# Sequence Changes in a Minibinder against a DUF3850 Domain-Containing Protein

The target is a DUF3850 domain-containing protein from Bacteria candidate phyla.

Target sequence: MGHLILLRTMRCYYFEALFDGTKTFDLRLANFDCKVGDIIVFKEWDPIKHDYTGRMLEKQITYVLRSKIDEMFWTKEEIEKYGIQILSLK

Starting binder sequence: QSLFEQALEKMRSAKENSKSPKEAMQLLISLYQKTMKIVKDSPEKQKKVIKLFSEHAEEIAKNQ

Predicted complex (target, then binder):
Amino acid sequence: MGHLILLRTMRCYYFEALFDGTKTFDLRLANFDCKVGDIIVFKEWDPIKHDYTGRMLEKQITYVLRSKIDEMFWTKEEIEKYGIQILSLK
Amino acid sequence: QSLFEQALEKMRSAKENSKSPKEAMQLLISLYQKTMKIVKDSPEKQKKVIKLFSEHAEEIAKNQ
């Protein structure tokens, strides 16, 4: 059984895109351990209400790549400390 | 050809312009980040970039 990982996703089209299958990846700082087979639970976040909406999605990790390549999303210090990781999801 | 269309074309050809699946994914991530910056004010264009990334990333991951 893989690890259950809890992540927060904005309520906008990112969560909706995961839900309808348009978005099949997650790209974040590599500040948590994960592996192929792990289950991620994405919780939809409403930034206006500053609270979760109650919608959730479970996705299974099918691919992991870690890298130090980042163009504009994180600071140099964050990249050096963690790196980024791309997760494929199904 | 607009900056946006040039960015999309680069993403479409990332696999062909790379020596390995890992290199292709790294290039695709870099192009995705740059392209999302270009279209930061257009949700419609962002959706197109996200879909394109998903399609090509899945293809690259399959070939591992």
């Amino acid at each position: 059984m893989g690890h259950l990982i809890l992540l927060r996703t904005m309520r906008c089209y990112y969560f909706e895109a995961l839900f309808d299958g348009t978005k099949t990846f997650d790209l974040r700082l590599a500040n948590f351990d994960c592996k192929v087979g792990d289950i991620i639970v994405f919780k939809e976040w409403d930034p206006i209400k500053h609270d979760y909406t109650g919608r959730m999605l479970e996705k299974q990790i099918t691919y992991v790549l870690r890298s130090k390549i980042d163009e504009m999303f994180w600071t140099k210090e964050e990249i050096e400390k963690y790196g980024i990781q791309i997760l494929s999801l199904k | 050809q607009s900056l946006f269309e040039q960015a999309l074309e680069k993403m479409r050809s990332a696999k062909e312009n790379s020596k390995s699946p890992k290199e292709a994914m790294q290039l695709l991530i870099s192009l995705y980040q740059k392209t999302m910056k270009i279209v930061k004010d257009s949700p419609e264009k962002q959706k197109k970039v996200i879909k394109l990334f998903s399609e090509h990333a899945e293809e690259i991951a399959k070939n591992q």

All structures here are computed models, and whether a change strengthens or weakens binding is likewise a computational prediction that no experiment has confirmed.

## F4Y

The first mutant carries F4Y, in helix 1 of the binder, and its modelled interface deteriorates sharply. F4 has no steady contact with the target, so no lost contact accounts for the result. With tyrosine in place, the model no longer settles on a trustworthy bound arrangement. One possible reason is that F4 helps hold the binder's own helices together, where an added hydroxyl would be unwelcome. The starting design remains the incumbent.

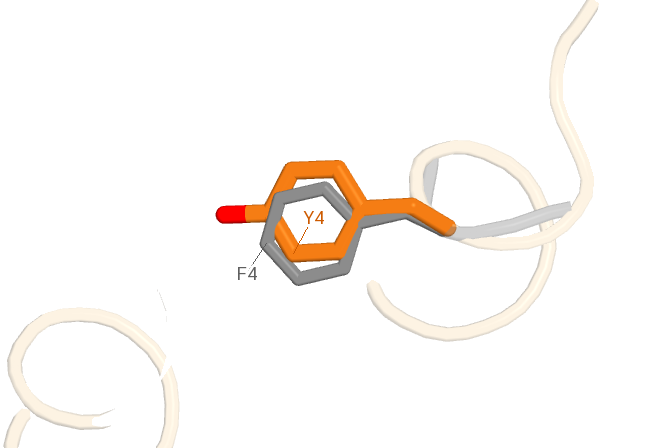
F4Y laid onto the earlier design's pose, with the old side chain in gray and the new one in orange; no target residue, which would be blue, is close enough to be drawn. In every panel, a dashed line is a polar contact in that particular model; the text follows the consensus of the predictions, so the two can differ.

## A61Q

A61Q changes a residue near the end of helix 3, and predicted binding is far weaker. In the incumbent, the small methyl group of A61 rests against Y63 of the target. Glutamine is longer and polar, and the mutant's placement on the target cannot be modelled with confidence. The likely problem is size: a side chain that fits against Y63 as alanine may have no room to grow. The incumbent stays.

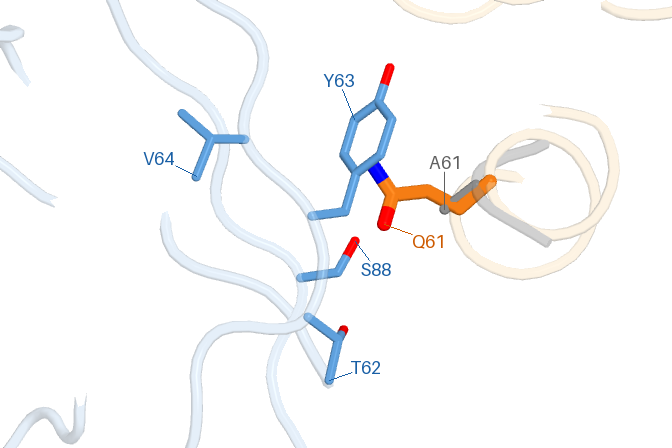
A61Q laid onto the earlier design's pose, near target residues T62, Y63, V64 and S88.

## Q26K, P43G, K51E and S54P

This mutant combines Q26K in helix 2 with P43G, K51E and S54P in helix 3. The predicted loss is large. In the incumbent, Q26 packs against the target's I69, K51 against T22, and P43 just grazes Y13. S54 does more, hydrogen bonding to T24 and to the backbone of T22 and T24. None of the four new residues has a reliable modelled position. Proline lacks the hydroxyl of serine and tends to disturb helices, so S54P is a plausible contributor, but the mutations came together and the loss cannot be assigned. The incumbent is unchanged.

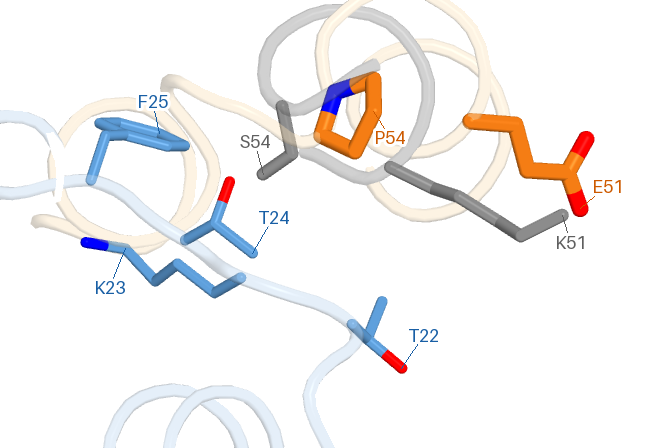
S54P and K51E laid onto the earlier design's pose, near target residues T22, K23, T24 and F25.

## I29Y

I29Y, in the middle of helix 2, brings a large predicted loss. I29 packs against L27 and I86, two nonpolar residues on the target's strands. Tyrosine is also able to pack on such residues, but it is much bulkier and carries a polar hydroxyl, and no dependable bound pose emerges for the mutant. The inference is that this part of the interface has space for a compact aliphatic side chain and not for an aromatic ring. The design before this mutation is kept.

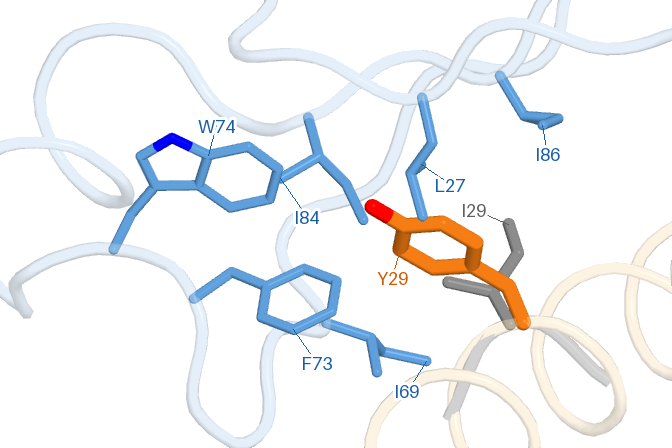
I29Y laid onto the earlier design's pose, near target residues L27, I69, F73, W74, I84 and I86.

## K22E, S54E, E58Q and A61P

Here K22E in helix 2 is joined by S54E, E58Q and A61P in helix 3, and the modelled interface deteriorates greatly. Before the change, K22 packs on the target's L65 and A61 on Y63, while S54 and E58 both hydrogen bond to T24. S54 also bonds to the backbone of T22 and T24. The model places none of the replacements convincingly. Exchanging the small S54 for a larger, charged glutamate may crowd the T22 to T24 loop, though no single mutation can be blamed from this combination. The incumbent holds.

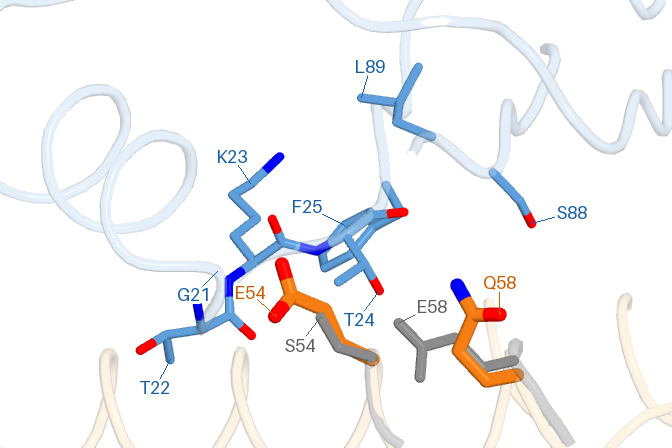
S54E and E58Q laid onto the earlier design's pose, near target residues G21, T22, K23, T24, F25, S88 and L89.

## M25S, S30G, K34A and K37Q

Four helix 2 mutations are made at once: M25S, S30G, K34A and K37Q. Predicted binding becomes far weaker. In the incumbent, M25 packs on the target's Y63 and L65, S30 hydrogen bonds to E71, K34 packs on E71, and K37 lies at the edge of M72. The first three replacements are smaller than the originals, and the mutant has no bound pose that can be trusted. Losing the large nonpolar side chain of M25 is one likely cost, but the separate contributions remain unknown. None of the four is carried forward.

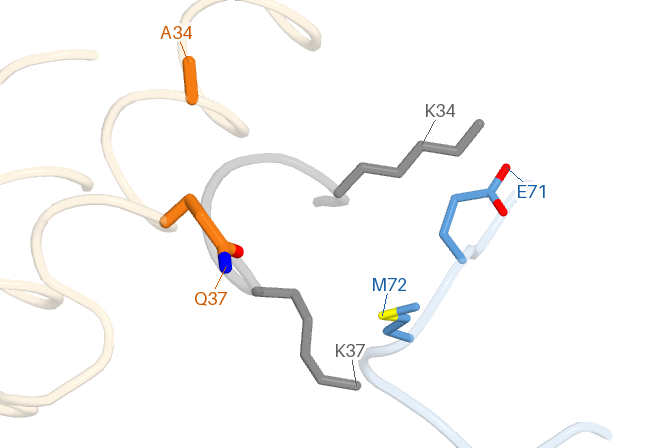
K37Q and K34A laid onto the earlier design's pose, near target residues E71 and M72.

## F53Y

F53Y alters helix 3 by a single hydroxyl group, and the predicted loss is large. F53 packs against F25 and I86 of the target, a wholly nonpolar pair. Tyrosine keeps the aromatic ring, yet the modelling finds no secure placement for it. A reasonable inference is that the added hydroxyl is poorly suited to such greasy surroundings, where it may lack a polar partner. F53 therefore stays in the incumbent.

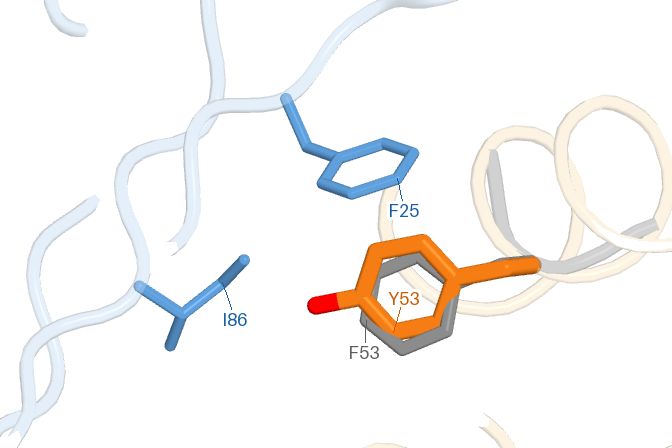
F53Y laid onto the earlier design's pose, near target residues F25 and I86.

## Q26M

Q26M, in helix 2, leaves predicted binding essentially unchanged. Q26 packs on the target's I69. The methionine has a confident pose and touches more of the target, packing on L65 and S67 as well as I69. These extra contacts bring no predicted gain, perhaps because a nonpolar side chain offers nothing to the hydroxyl of S67. With no advantage over glutamine, methionine is not adopted, and the incumbent keeps Q26.

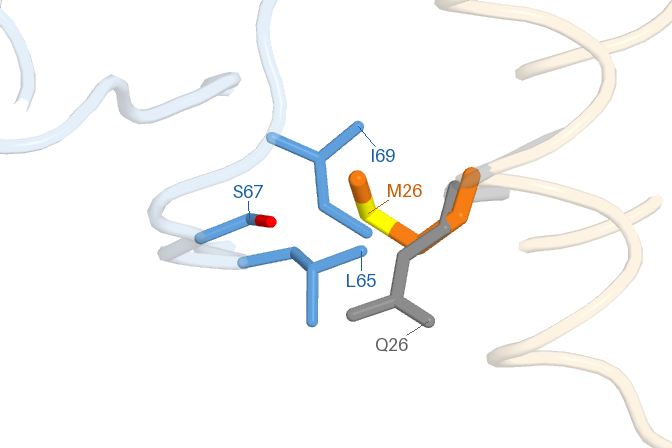
Q26M near target residues L65, S67 and I69.

## S30D, Q33E, I50Y and E58Q

This mutant has S30D and Q33E in helix 2 and I50Y and E58Q in helix 3. Its modelled interface deteriorates severely. S30 hydrogen bonds to the target's E71, and Q33 bonds to D70 and to E71, including the latter's backbone. I50 packs on Y13, Y14, K23 and F25, while E58 bonds to T24. The new side chains have no reliable modelled contacts. Two added acids facing D70 and E71 would be expected to repel them, but I50Y and E58Q changed too, so the cause is not isolated. The incumbent stands.

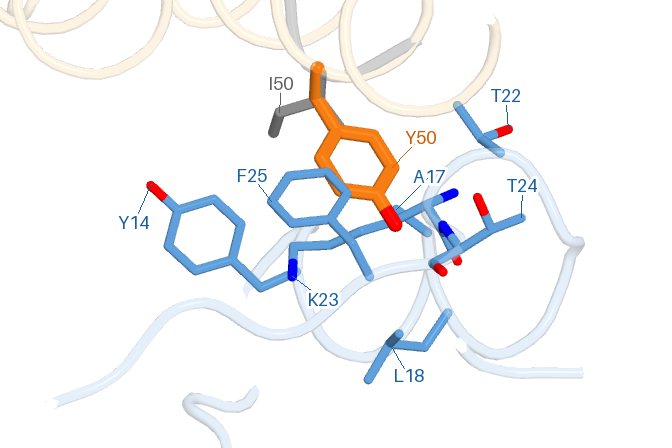
I50Y laid onto the earlier design's pose, near target residues Y14, A17, L18, T22, K23, T24 and F25.

## K34M

K34M, in helix 2, gives a plain predicted loss. K34 packs on the target's E71, whereas M34 moves its contact to the neighboring M72. The model is confident here, and it also shows Q26 losing its packing on I69 and S30 its hydrogen bond to E71. Methionine has no charge to offer the acidic E71, which may be part of the reason. The incumbent retains K34.

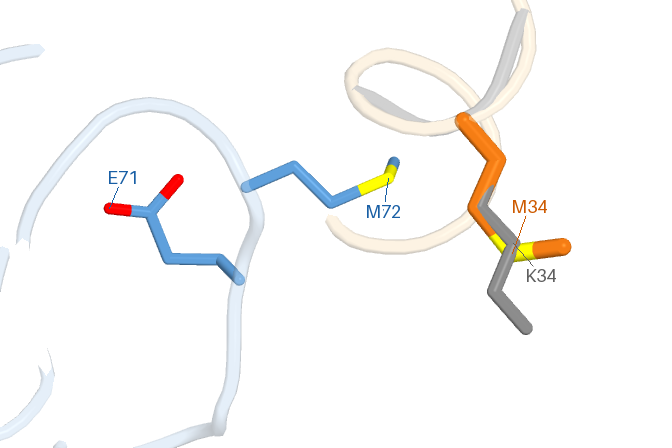
K34M near target residues E71 and M72.

## K22R, Q26V, S30D and F53H

K22R, Q26V and S30D in helix 2 are combined with F53H in helix 3, and predicted binding is far weaker. Some contacts survive: R22 still packs on the target's L65 and adds a hydrogen bond to the backbone of R66, and H53 still packs on F25 and I86, as F53 did. By contrast, V26 only skims L65, S67 and I69, D30 loses the bond that S30 made to E71, and K34 no longer packs on E71. A second acid near E71 may be unfavorable, but the contacts do not show which mutation matters most. The incumbent is retained.

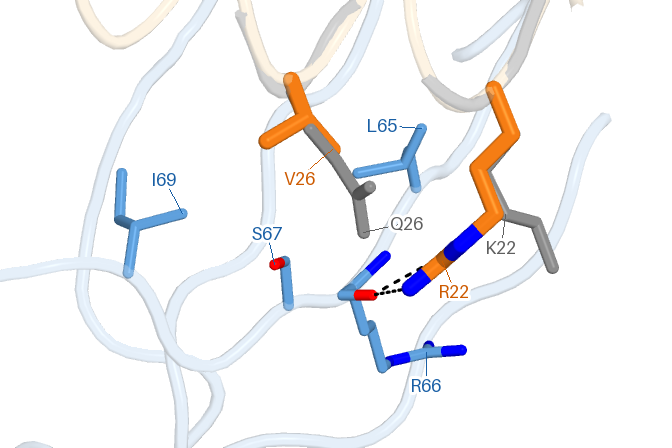
Q26V and K22R near target residues L65, R66, S67 and I69.

## Q26E

Q26E places an acid in helix 2, and the modelled interface improves. Q26 packs on the target's I69; E26 keeps that contact, packs on S67 and hydrogen bonds to it. Elsewhere, P43 and K47 gain backbone hydrogen bonds to Y13, and K47 forms a salt bridge with D20. Other contacts disappear: S30 and K34 no longer touch E71, and Q46 loses its hydrogen bond to Y13. The polar match between glutamate and S67 probably helps, although the shifts elsewhere may contribute as well. Q26E is carried forward, making this mutant the new incumbent.

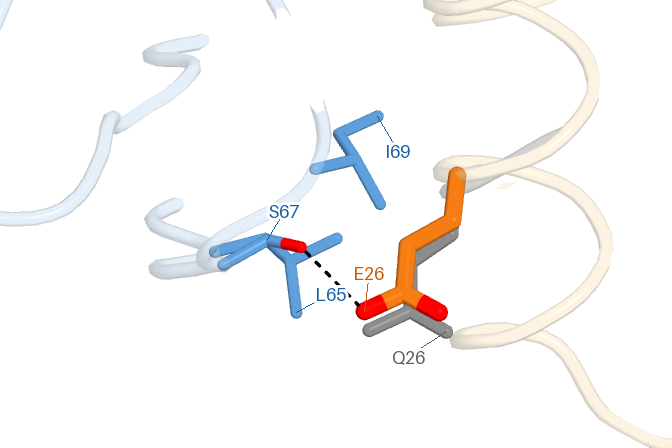
Q26E near target residues L65, S67 and I69.

## Q33R, K37R, K47I and I50V

Built on E26, this mutant adds Q33R and K37R in helix 2 and K47I and I50V in helix 3. The predicted loss is large. In the incumbent, Q33 packs on the target's E71 and M72, K37 on M72, and I50 on Y14, T22, K23 and F25. K47 packs on T22 and forms its salt bridge with D20. No bound pose is credible after the changes. Isoleucine has no charge to pair with D20, a likely cost among several that cannot be separated. All four mutations are dropped.

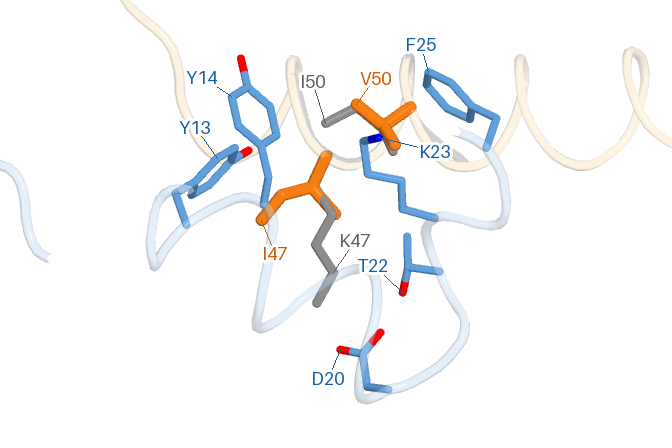
I50V and K47I laid onto the earlier design's pose, near target residues Y13, Y14, D20, T22, K23 and F25.

## M36W, K47Y, K51T and S54H

M36W in helix 2 is tested with K47Y, K51T and S54H in helix 3, and the modelled interface deteriorates markedly. M36 only brushes the target's Y14, and K51 packs on T22. K47 pairs with D20, and S54 hydrogen bonds to T24 and to the backbone of T22 and T24. The mutant's own contacts cannot be read with any confidence. K47Y removes the positive charge facing D20, and S54H puts a ring where a small side chain sat; either could hurt, and the data do not choose between them. The incumbent continues unchanged.

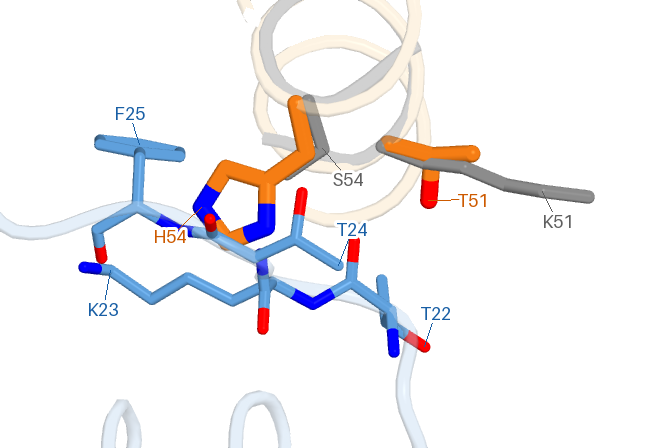
S54H and K51T laid onto the earlier design's pose, near target residues T22, K23, T24 and F25.

## Q46D

For Q46D, in helix 3, predicted binding is far weaker. Q46 makes only marginal contact with the target's Y13 in the incumbent, so little is there to be lost. D46 is shorter and negatively charged, and its mutant lacks a dependable bound pose. The recorded contacts do not explain so large an effect. Q46 remains in the incumbent.

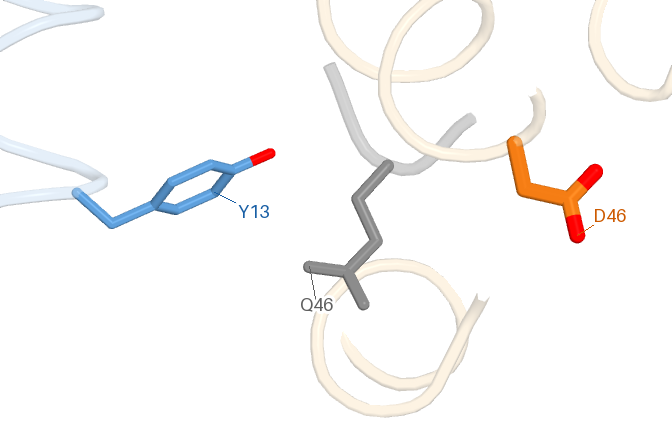
Q46D laid onto the earlier design's pose, near target residue Y13.

## L3E, L31A, K40E and E58D

This mutant joins L3E in helix 1, L31A in helix 2, K40E in a loop and E58D in helix 3. Its predicted binding is stronger. Positions 3, 31 and 40 have no steady contact with the target before or after the change. Only position 58 does: E58 packs on T24 and hydrogen bonds to it, while the shorter D58 keeps the bond without the packing. That contact change does not explain the gain, and the credit cannot be divided among the four. All of them are carried forward with E26 in the new incumbent.

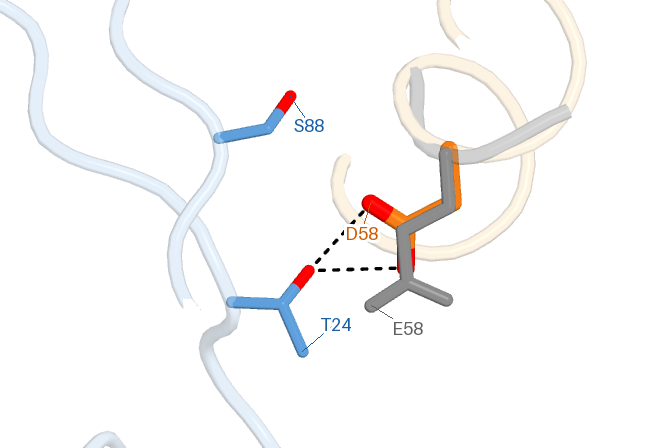
E58D near target residues T24 and S88.

## I50Q

I50Q, in helix 3, causes a large predicted loss. I50 packs on the target's Y14, T22, K23 and F25. Glutamine is of comparable length but polar, and the model finds no convincing way to seat the mutant. The simplest inference is that the position needs a nonpolar side chain, since an amide set against the ring of F25 gives up hydrophobic contact. The incumbent keeps I50.

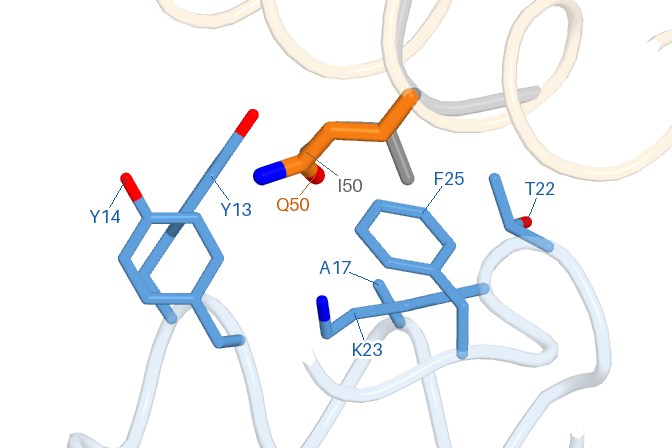
I50Q laid onto the earlier design's pose, near target residues Y13, Y14, A17, T22, K23 and F25.

## Q33R

Q33R alone, in helix 2, makes predicted binding far weaker. In the incumbent, Q33 hydrogen bonds to the target's E71 and to the backbone of M72, and packs on E71 and F73. Arginine might be expected to attract E71, yet its mutant has no pose worth trusting. Perhaps the larger, charged side chain cannot replace the neutral amide in this close-fitting spot. Q33 is kept.

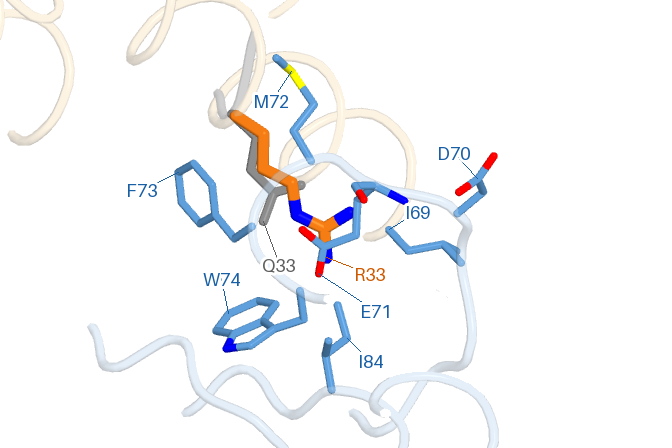
Q33R laid onto the earlier design's pose, near target residues I69, D70, E71, M72, F73, W74 and I84.

## Q33K

With Q33K, at the same helix 2 position, there is again a large predicted loss. The contacts at stake are the hydrogen bonds to E71 and the backbone of M72, and the packing on E71 and F73. Lysine too brings a positive charge toward E71, but the mutant's pose is unreliable. Charge attraction alone evidently does not rescue the prediction; the loss of glutamine's amide is a plausible reason. The incumbent is unchanged.

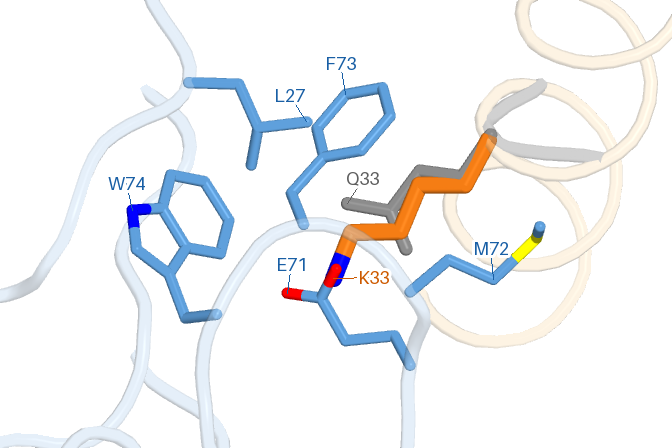
Q33K laid onto the earlier design's pose, near target residues L27, E71, M72, F73 and W74.

## The Best Design

The overall best design is the incumbent carrying L3E, Q26E, L31A, K40E and E58D. Compared with the start, it shows a large predicted gain, and its interface is modelled with confidence.

Final binder sequence: QSEFEQALEKMRSAKENSKSPKEAMELLISAYQKTMKIVEDSPEKQKKVIKLFSEHADEIAKNQ

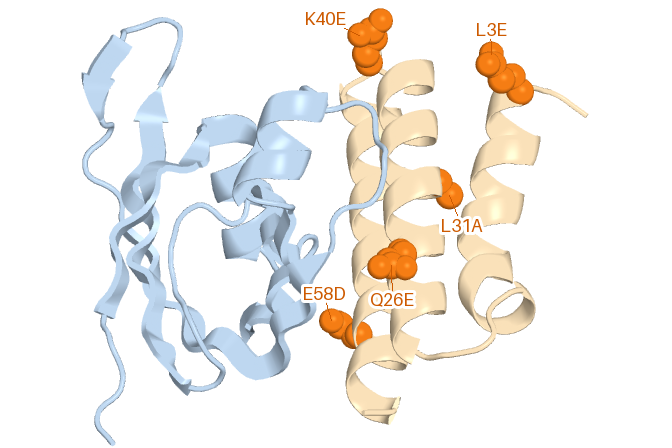
The whole final complex, with the target in pale blue, the binder in pale orange and the side chains that differ from the start shown as orange spheres.

## What This Target Wants from a Binder

The predictions favor a nonpolar center flanked by well-matched polar contacts. At the center, I29, Y32 and F53 of the binder cover the target's F25, L27, I84 and I86, and I50 reaches F25 from helix 3. Position 29 favors a compact aliphatic side chain over tyrosine, position 53 favors phenylalanine over tyrosine, and position 50 favors isoleucine over glutamine. M25 extends this surface to Y63 and L65, but was changed only in company, and Y32 was never varied.

Around the center, specific polar groups matter. Position 33 favors glutamine's neutral amide beside E71 and M72; lysine and arginine each bring large predicted losses. Position 26 favors glutamate, which can hydrogen bond to S67, while methionine merely equals glutamine. K34 is preferred to methionine. K47 pairs with D20, and S54 serves the T22 to T24 loop with a small hydroxyl side chain. Replacements at both were tried only in groups, so their importance is likely but not isolated. An acid at position 58 can bond to T24, with aspartate present in the best design.

What to avoid is bulk at A61, which sits against Y63, and polar groups among the nonpolar strand residues. Extra acids near D70 and E71 also look risky, though only combined mutants suggest it. Finally, F4Y and Q46D show that positions with little or no target contact can still carry large predicted losses, so they deserve the same caution as the interface itself.